Substitutions in a nanobody modelled against an L-PSP family endoribonuclease

The target is an endoribonuclease L-PSP family protein from Asticcacaulis biprosthecium.

Target sequence: MLFVSGQVPQEGDVIPPDYEGQYRLAWKNVERQLHAAGMSFDNLVKATIYLSDRSLIAQSKGLRASILGERTPAITIVIVGIYDERWLLEIEAVAAA

Starting nanobody, numbered sequentially along the chain: EVQLVESGGGLVQPGGSLRLSCAASGRTSNIYAMGWYRQAPGKGRELVAGIYLSEKYTGYADSVKGRFTISRDNAKNTLYLQMNSLRPEDTAVYYCAFFERRRYKGTLKFNGYWGQGTLVTVSS

A model of the two together, with the target as the first chain:
């Protein structure tokens, strides 16, 4: 069982300025953690998506499917204040082989 | 809408300096971030430096930290990139970008505005 700590939409000093860019980068960072453990999105069983603003829910339409395809992990979405104001989302996850 | 005009590119020797300017016209009240990007031949466009207005933060790509400085002049609605200690690998077309975030009918909308680019060539 792998527990992926919250992944933020940042790589080095770079934070994509748009929501879709951040969404894709945060998921890319989750995928990097899975790959480092010899897993893939096929092993994803749970993800919690923290959003900084309620209006971002509608803007996520289609993005999750474009990344996860037909995979159906358990998803929770929570609207919260995130540590860095520049981050529009954060993703923590659980995977199992 | 925002229109961006870049200037200041050119040919410079290694170790030299250039200052890029990006004059913005139009309504900028919904701009939350601005940046300079570059694209070298055969490579993807990369963020070089950015300003995030609400938090007054700047970020730099590792390759330019300590050599490049991003700044803005609110009165002239202009974004700058001071490039010092230039290297041949800094050769690229440099693009100015402004990023708008606005709430429209309860939905947060994001738009990006881009200049046409200005060429910087670093060669002896």
């Amino acid at each position: 069982m792998l527990f992926v700590s919250g992944q933020v939409p940042q790589e080095g000093d770079v934070i994509p300025p748009d929501y879709e860019g951040q969404y894709r980068l945060a998921w890319k960072n989750v995928e990097r953690q899975l790959h480092a453990a010899g897993m893939s999105f096929d092993n994803l069983v749970k993800a919690t998506i923290y959003l900084s603003d309620r209006s971002l829910i509608a803007q996520s339409k289609g993005l999750r499917a474009s990344i996860l395809g037909e995979r159906t992990p358990a998803i929770t979405i929570v609207i919260v204040g995130i540590y860095d104001e520049r981050w529009l989302l954060e993703i923590e996850a659980v995977a199992a082989a | 809408e925002v229109q961006l005009v870049e200037s200041g590119g050119g040919l410079v020797q290694p170790g030299g300096s250039l200052r890029l300017s990006c004059a913005a016209s139009g309504r900028t009240s919904n701009i939350y971030a601005m940046g300079w990007y570059r694209q070298a031949p055969g490579k993807g466009r990369e963020l070089v430096a950015g300003i995030y207005l609400s938090e007054k933060y700047t970020g730099y790509a590792d390759s330019v930290k300590g050599r490049f400085t991003i700044s803005r002049d609110n009165a002239k609605n202009t974004l700058y990139l001071q490039m010092n200690s230039l290297r041949p690998e800094d050769t690229a077309v440099y693009y100015c970008a402004f990023f708008e975030r606005r709430r429209y009918k309860g939905t947060l909308k994001f738009n990006g505005y881009w200049g046409q680019g200005t060429l910087v060539t670093v060669s002896s």

All structures are computed, and each effect is judged from a prediction of the interface, with nothing measured in the laboratory.

Step 1 makes Y32H in CDR1 and R103S in CDR3, and the pair is predicted to impair binding relative to the parent, the best design so far. In the parent, binder Y32 lies against target P17 and hydrogen-bonds to its backbone, while binder R103 forms a salt bridge with target D53. The variant cannot be placed reliably on the target. Histidine is smaller and more polar than tyrosine, and serine cannot form a salt bridge, so either substitution could be responsible. The starting design remains the parent.

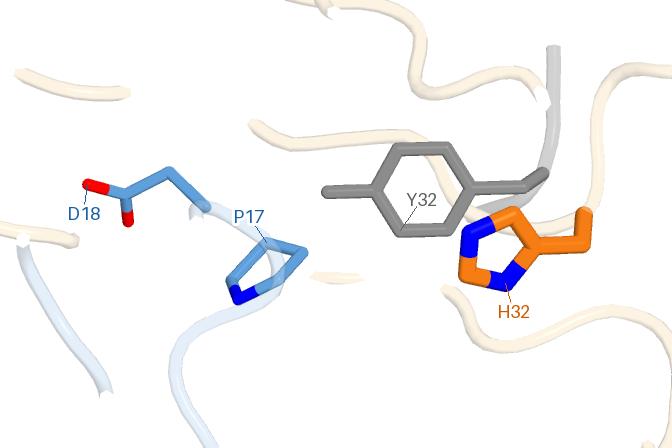
Y32H near target P17 and D18, with the old side chain in gray, the new one in orange and target residues in blue. Throughout, dashed lines are the polar contacts of just the one model drawn; the text counts only contacts that most of the models share.

Step 2, Y57N in CDR2, leaves predicted binding about the same. The tyrosine rests against target R86, which the shorter asparagine only grazes. Elsewhere, binder Y52 gains contact with target I15 and binder S54 hydrogen-bonds to target E85. These gains may offset the lost contact, or the ring may contribute little. The substitution is not kept.

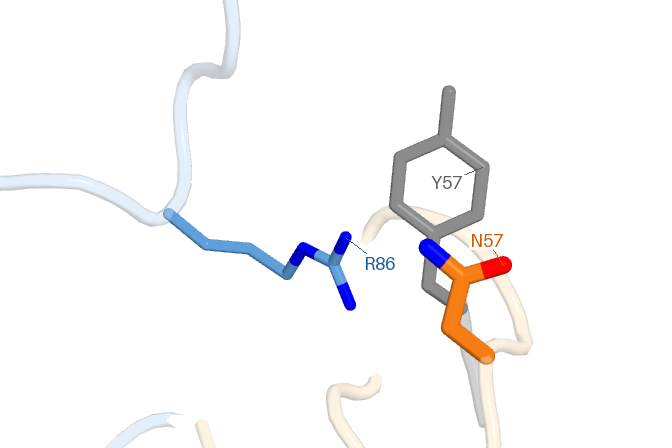
Y57N beside target R86.

Step 3 introduces G106Y in CDR3 and is predicted to impair binding. The glycine makes only marginal contact with target S55, and the variant has no dependable bound model. Glycine allows backbone conformations that other residues disfavor, so tyrosine may alter the shape of the loop, although the contacts do not establish this. The parent is unchanged.

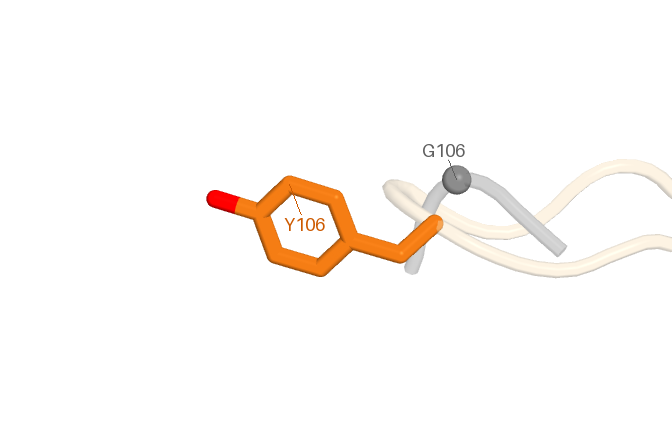
G106Y laid onto the parent's pose, with no target residue close enough to be drawn.

In step 4, G59R in CDR2 is predicted to impair binding. The glycine sits at the edge of contact with target D13. An arginine could in principle pair with that aspartate, but no convincing complex emerges. It may be too large for the space beside this target loop, and it is discarded.

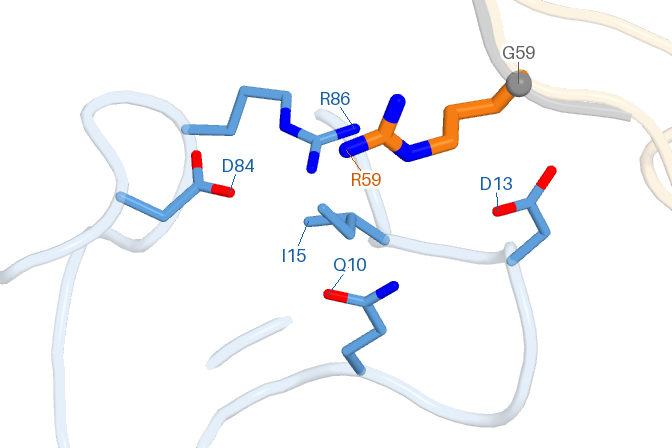
G59R laid onto the parent's pose, with target Q10, D13, I15, D84 and R86.

Step 5 makes Y32K, and the prediction is impaired binding. The parent's tyrosine offers target P17 a flat ring and a backbone hydrogen bond, whereas the lysine variant has no trustworthy position on the target. A flexible, charged chain is probably a poor replacement for an aromatic ring on this surface. Y32 is retained.

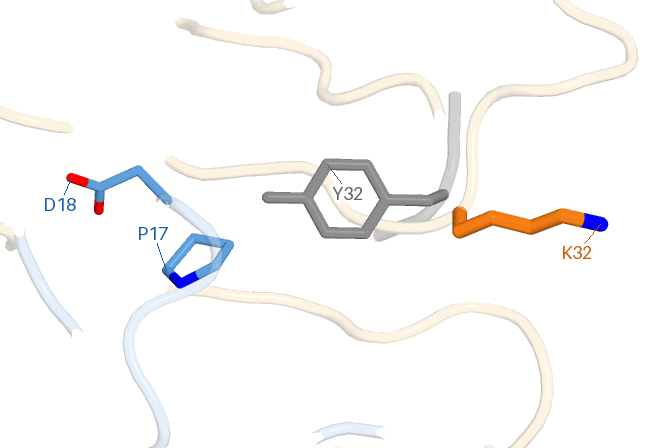
Y32K near target P17 and D18.

Step 6, Y57Q, has no appreciable effect on predicted binding. Glutamine replaces the ring's contact with target R86 by a hydrogen bond to the same residue. Binder Y37 gains a hydrogen bond to target D18 and binder Y52 reaches target I15, while binder Y32 loses its close fit against target P17. As with asparagine, a neutral polar side chain appears to serve about as well as tyrosine. The parent stays as it is.

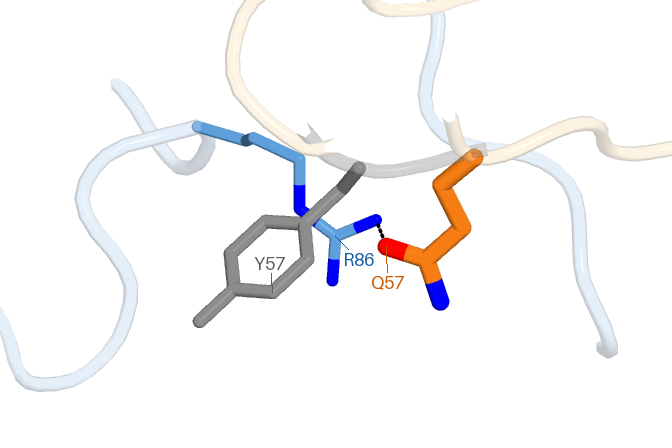
Y57Q beside target R86.

Step 7 combines Y52F and E55D, both in CDR2, and is predicted to improve binding. Binder Y52 hydrogen-bonds to the backbone of target I15 and contacts target R86. Phenylalanine gives up that bond but lies against target I15, P17 and R86, a setting suited to a nonpolar ring. Binder E55 forms a salt bridge with target R86, but also brings its negative charge close to target D84 and E85. The shorter aspartate keeps the salt bridge without that close approach, which plausibly relieves repulsion.

The surrounding contacts shift as well. Binder L47 now meets target P17 and binder Y57 meets target I15, while binder Y32 loses its nonpolar contact with P17 and binder L108 its backbone hydrogen bond to target Q59. Neither substitution is tested alone, so the gain belongs to the pair, and both enter the new parent.

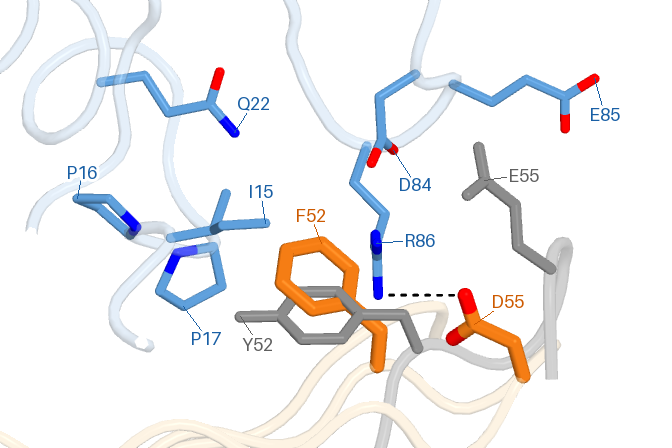
Y52F and E55D with target I15, P16, P17, Q22, D84, E85 and R86.

Step 8 makes F52E, which is predicted to impair binding severely. The parent's phenylalanine is nestled among target I15, P17 and R86, and with glutamate the complex can no longer be modelled with confidence. Although R86 offers an opposite charge, a carboxylate is costly to bury against isoleucine and proline. The position appears to need the nonpolar surface of a ring, and F52 stays.

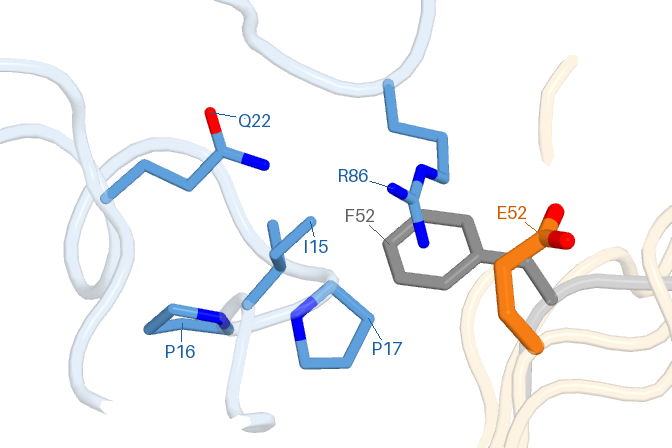
F52E among target I15, P16, P17, Q22 and R86.

With T58D in CDR2, step 9 is predicted to impair binding. Neither threonine nor aspartate makes a consistent contact with the target, so the contacts do not explain the result. An indirect effect on the local backbone or on the binder's charge is possible. The substitution is dropped.

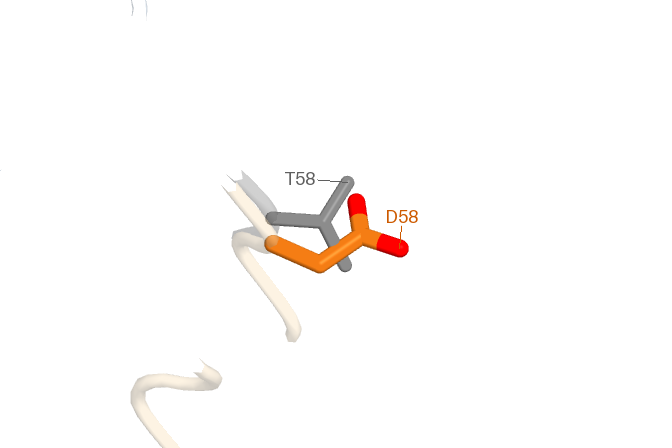
T58D, with no target residue close enough to be drawn.

Step 10 makes Y57D and is predicted to impair binding. In the current parent, the tyrosine hydrogen-bonds to target Q10 and the backbone of target D13, and lies against target I15 and R86. Aspartate exchanges all of this for a salt bridge with R86. Because the similarly sized asparagine is tolerated in the starting design, charge is a likelier cause than size. Target R86 already pairs with binder D55, and another carboxylate may be unwelcome in an area that includes target D13, D84 and E85. The parent is retained.

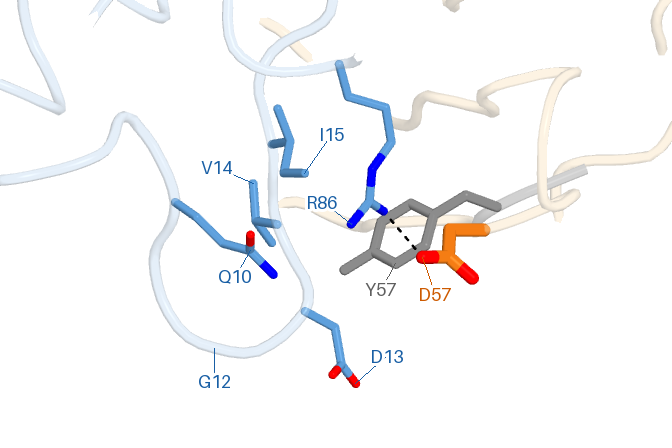
Y57D with target Q10, G12, D13, V14, I15 and R86.

Step 11 pairs G59R in CDR2 with L108E in CDR3, and predicted binding is greatly impaired. In the parent, binder G59 just reaches target D13, while binder L108 rests on target D53 and hydrogen-bonds through its backbone to target S55. The variant yields no reliable bound arrangement. G59R is already unfavorable alone in step 4, and glutamate at 108 would put a negative charge beside target D53. Both may contribute, but their shares cannot be separated, and neither is kept.

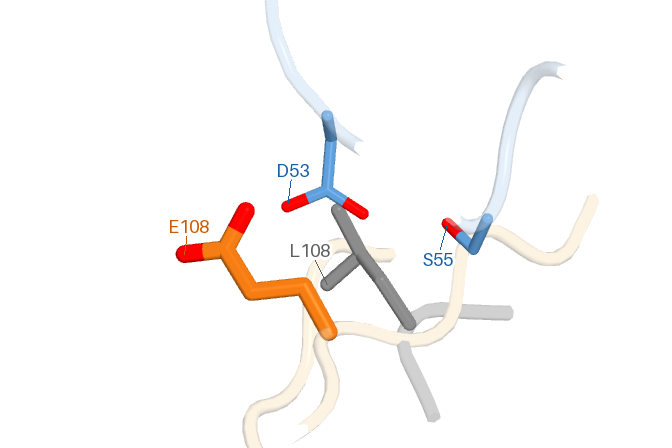
L108E near target D53 and S55.

Step 12, Y57S, is predicted to improve binding. Serine gives up the tyrosine's contacts with target Q10, D13 and I15 and hydrogen-bonds to target R86. Elsewhere, binder Y37 settles against target D18, binder S54 hydrogen-bonds to target E85, and binder F110 reaches target D53. A very small, uncharged side chain may let the rest of the binder seat better. The hydrogen bond to R86 is unlikely to be the whole explanation, since glutamine also forms one without a gain, albeit in an earlier parent. Y57S is carried forward.

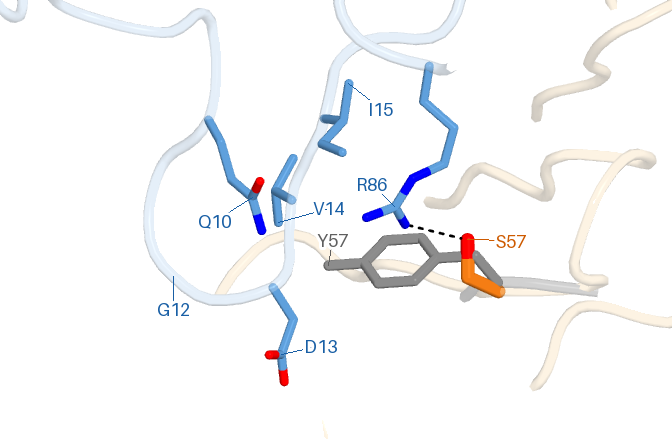
Y57S with target Q10, G12, D13, V14, I15 and R86.

In step 13, F99Y in CDR3 is predicted to impair binding sharply. Both rings lie against target P17 and D18, so the contacts at this position do not account for the drop. Nearby, binder Y37 shifts from target D18 to P17, and binder F110 loses target D53. The added hydroxyl may be hard to accommodate in a close-fitting site and so disturb its neighbors. The parent keeps F99.

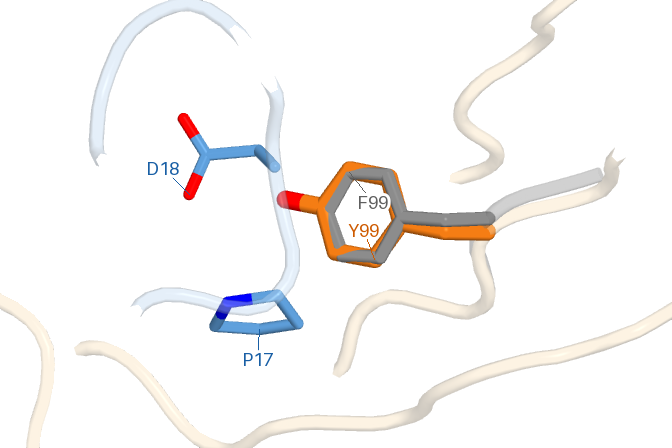
F99Y against target P17 and D18.

Step 14 makes Y32F, and binding is predicted to improve. The tyrosine's hydrogen bond to the backbone of target P17 gives way to a nonpolar contact between phenylalanine and target L88. Binder R101 gains a hydrogen bond to the backbone of target E85, while binder F52 loses contact with target P17 and binder K65 loses its salt bridge with target D13. Taken with the lysine result, this suggests that position 32 benefits from a hydrophobic ring more than from a polar group. The variant becomes the parent.

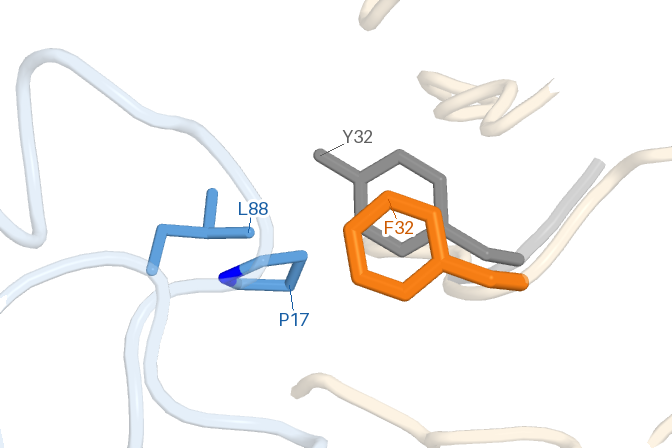
Y32F with target P17 and L88.

Step 15 combines G59S and L108A, leaving predicted binding essentially unchanged. Where glycine only brushes target D13 and V14, serine hydrogen-bonds to the backbone of target D13 and I15 and contacts V14. Alanine keeps the leucine's contact with target D53 and its backbone hydrogen bond to target S55, but not the one to D53. Binder F52 regains target P17, and binder R101 loses its bond to target E85. Small residues seem to fit both sites, although a gain at one could mask a loss at the other. The pair is not adopted.

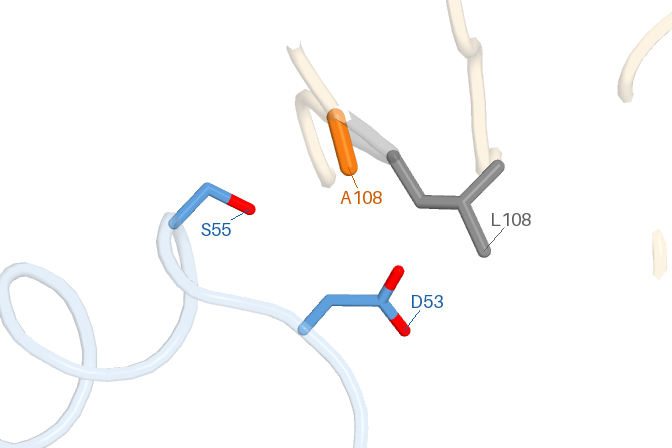
L108A near target D53 and S55.

Step 16 makes F99Y in the parent that now carries F32, and it is predicted to impair binding, though less than in step 13. Tyrosine contacts target P17 and D18 just as phenylalanine does, leaving the loss unexplained by contacts. A penalty in both parents supports the inference that the hydroxyl is poorly tolerated here. F99 is again retained.

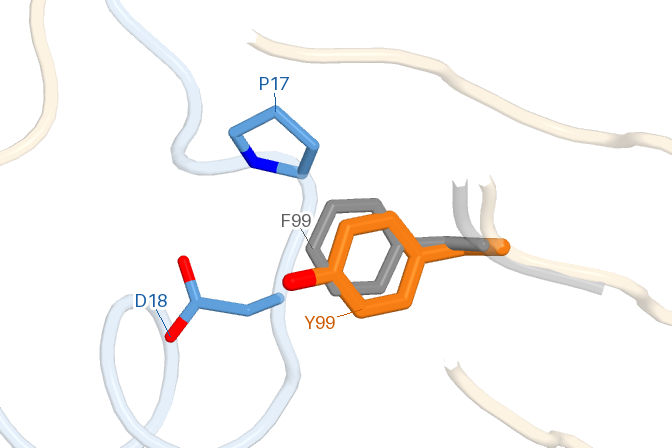
F99Y, in the parent carrying F32, against target P17 and D18.

For step 17, F99R, the prediction is strongly impaired binding. The phenylalanine covers target P17 and D18, whereas the arginine variant cannot be positioned with any certainty. A possible salt bridge with D18 does not appear to compensate for losing the ring against the proline. Like tyrosine, arginine adds length and polarity to a site that seems to favor neither, and it is discarded.

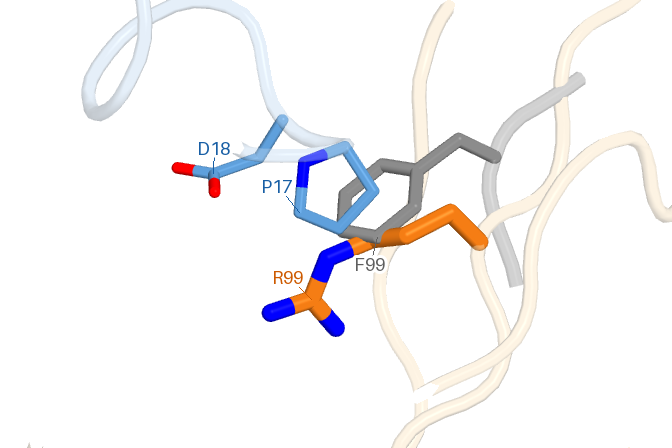
F99R near target P17 and D18.

Step 18 introduces T58Y, which is predicted to impair binding substantially. The threonine makes only glancing contact with target D13, and the variant gives no credible model of the complex. A large ring may crowd the target loop or distort CDR2. Since aspartate is also unfavorable, threonine may help maintain the local structure, though the contacts cannot confirm this. The parent is unchanged.

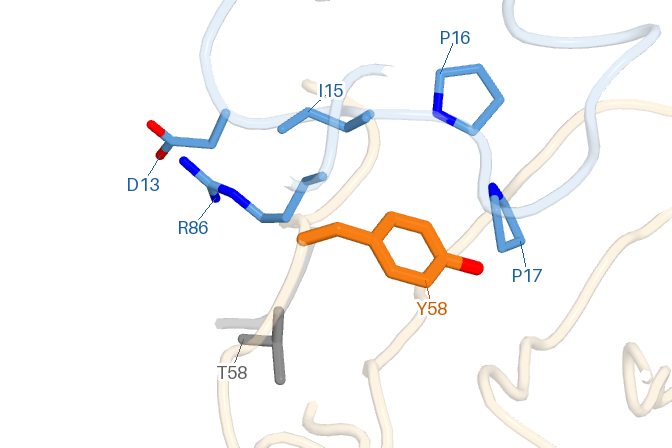
T58Y with target D13, I15, P16, P17 and R86.

The best design overall is the product of step 14, carrying Y32F, Y52F, E55D and Y57S. It is predicted to bind far better than the starting nanobody, and its modelled interface is moderately confident.

Final nanobody sequence: EVQLVESGGGLVQPGGSLRLSCAASGRTSNIFAMGWYRQAPGKGRELVAGIFLSDKSTGYADSVKGRFTISRDNAKNTLYLQMNSLRPEDTAVYYCAFFERRRYKGTLKFNGYWGQGTLVTVSS

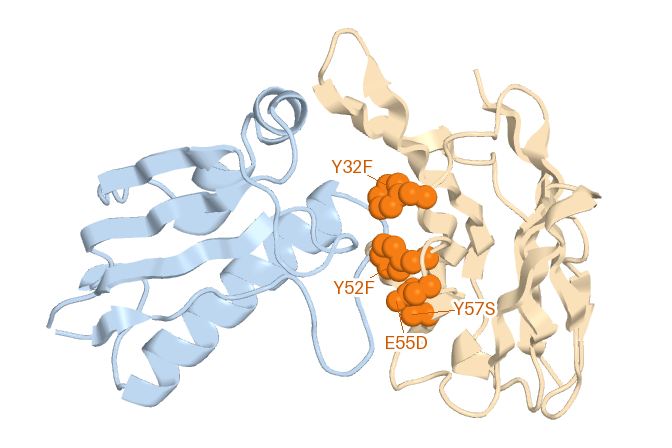
The final complex, with the target in pale blue, the binder in pale orange and the side chains that differ from the start as orange spheres.

Against this target, the predictions favor nonpolar rings around the loop from I15 to D18 and the nearby L88. Binder F52 meets target I15 and R86, binder F99 covers target P17 and D18, and binder F32 contacts target L88. Binder A33, Y37 and L47 add contacts along target P16 to D18. On the CDR3 side, binder L108 hydrogen-bonds through its backbone to target D53 and S55, and binder F110 lies against target D53, L56 and L88 with a backbone bond to Q59.

Around target E85 and R86, the predictions favor short polar side chains on the binder: an aspartate at 55 to pair with R86, a serine at 57 to hydrogen-bond to it, and the original S54 facing E85. Binder positions 58, 59 and 106 are best kept small, with threonine retained at 58. The predictions disfavor charged replacements for the rings at 32, 52 and 99, even near an oppositely charged target residue, as well as a hydroxyl on the ring at 99 and added negative charge at 57 or 58.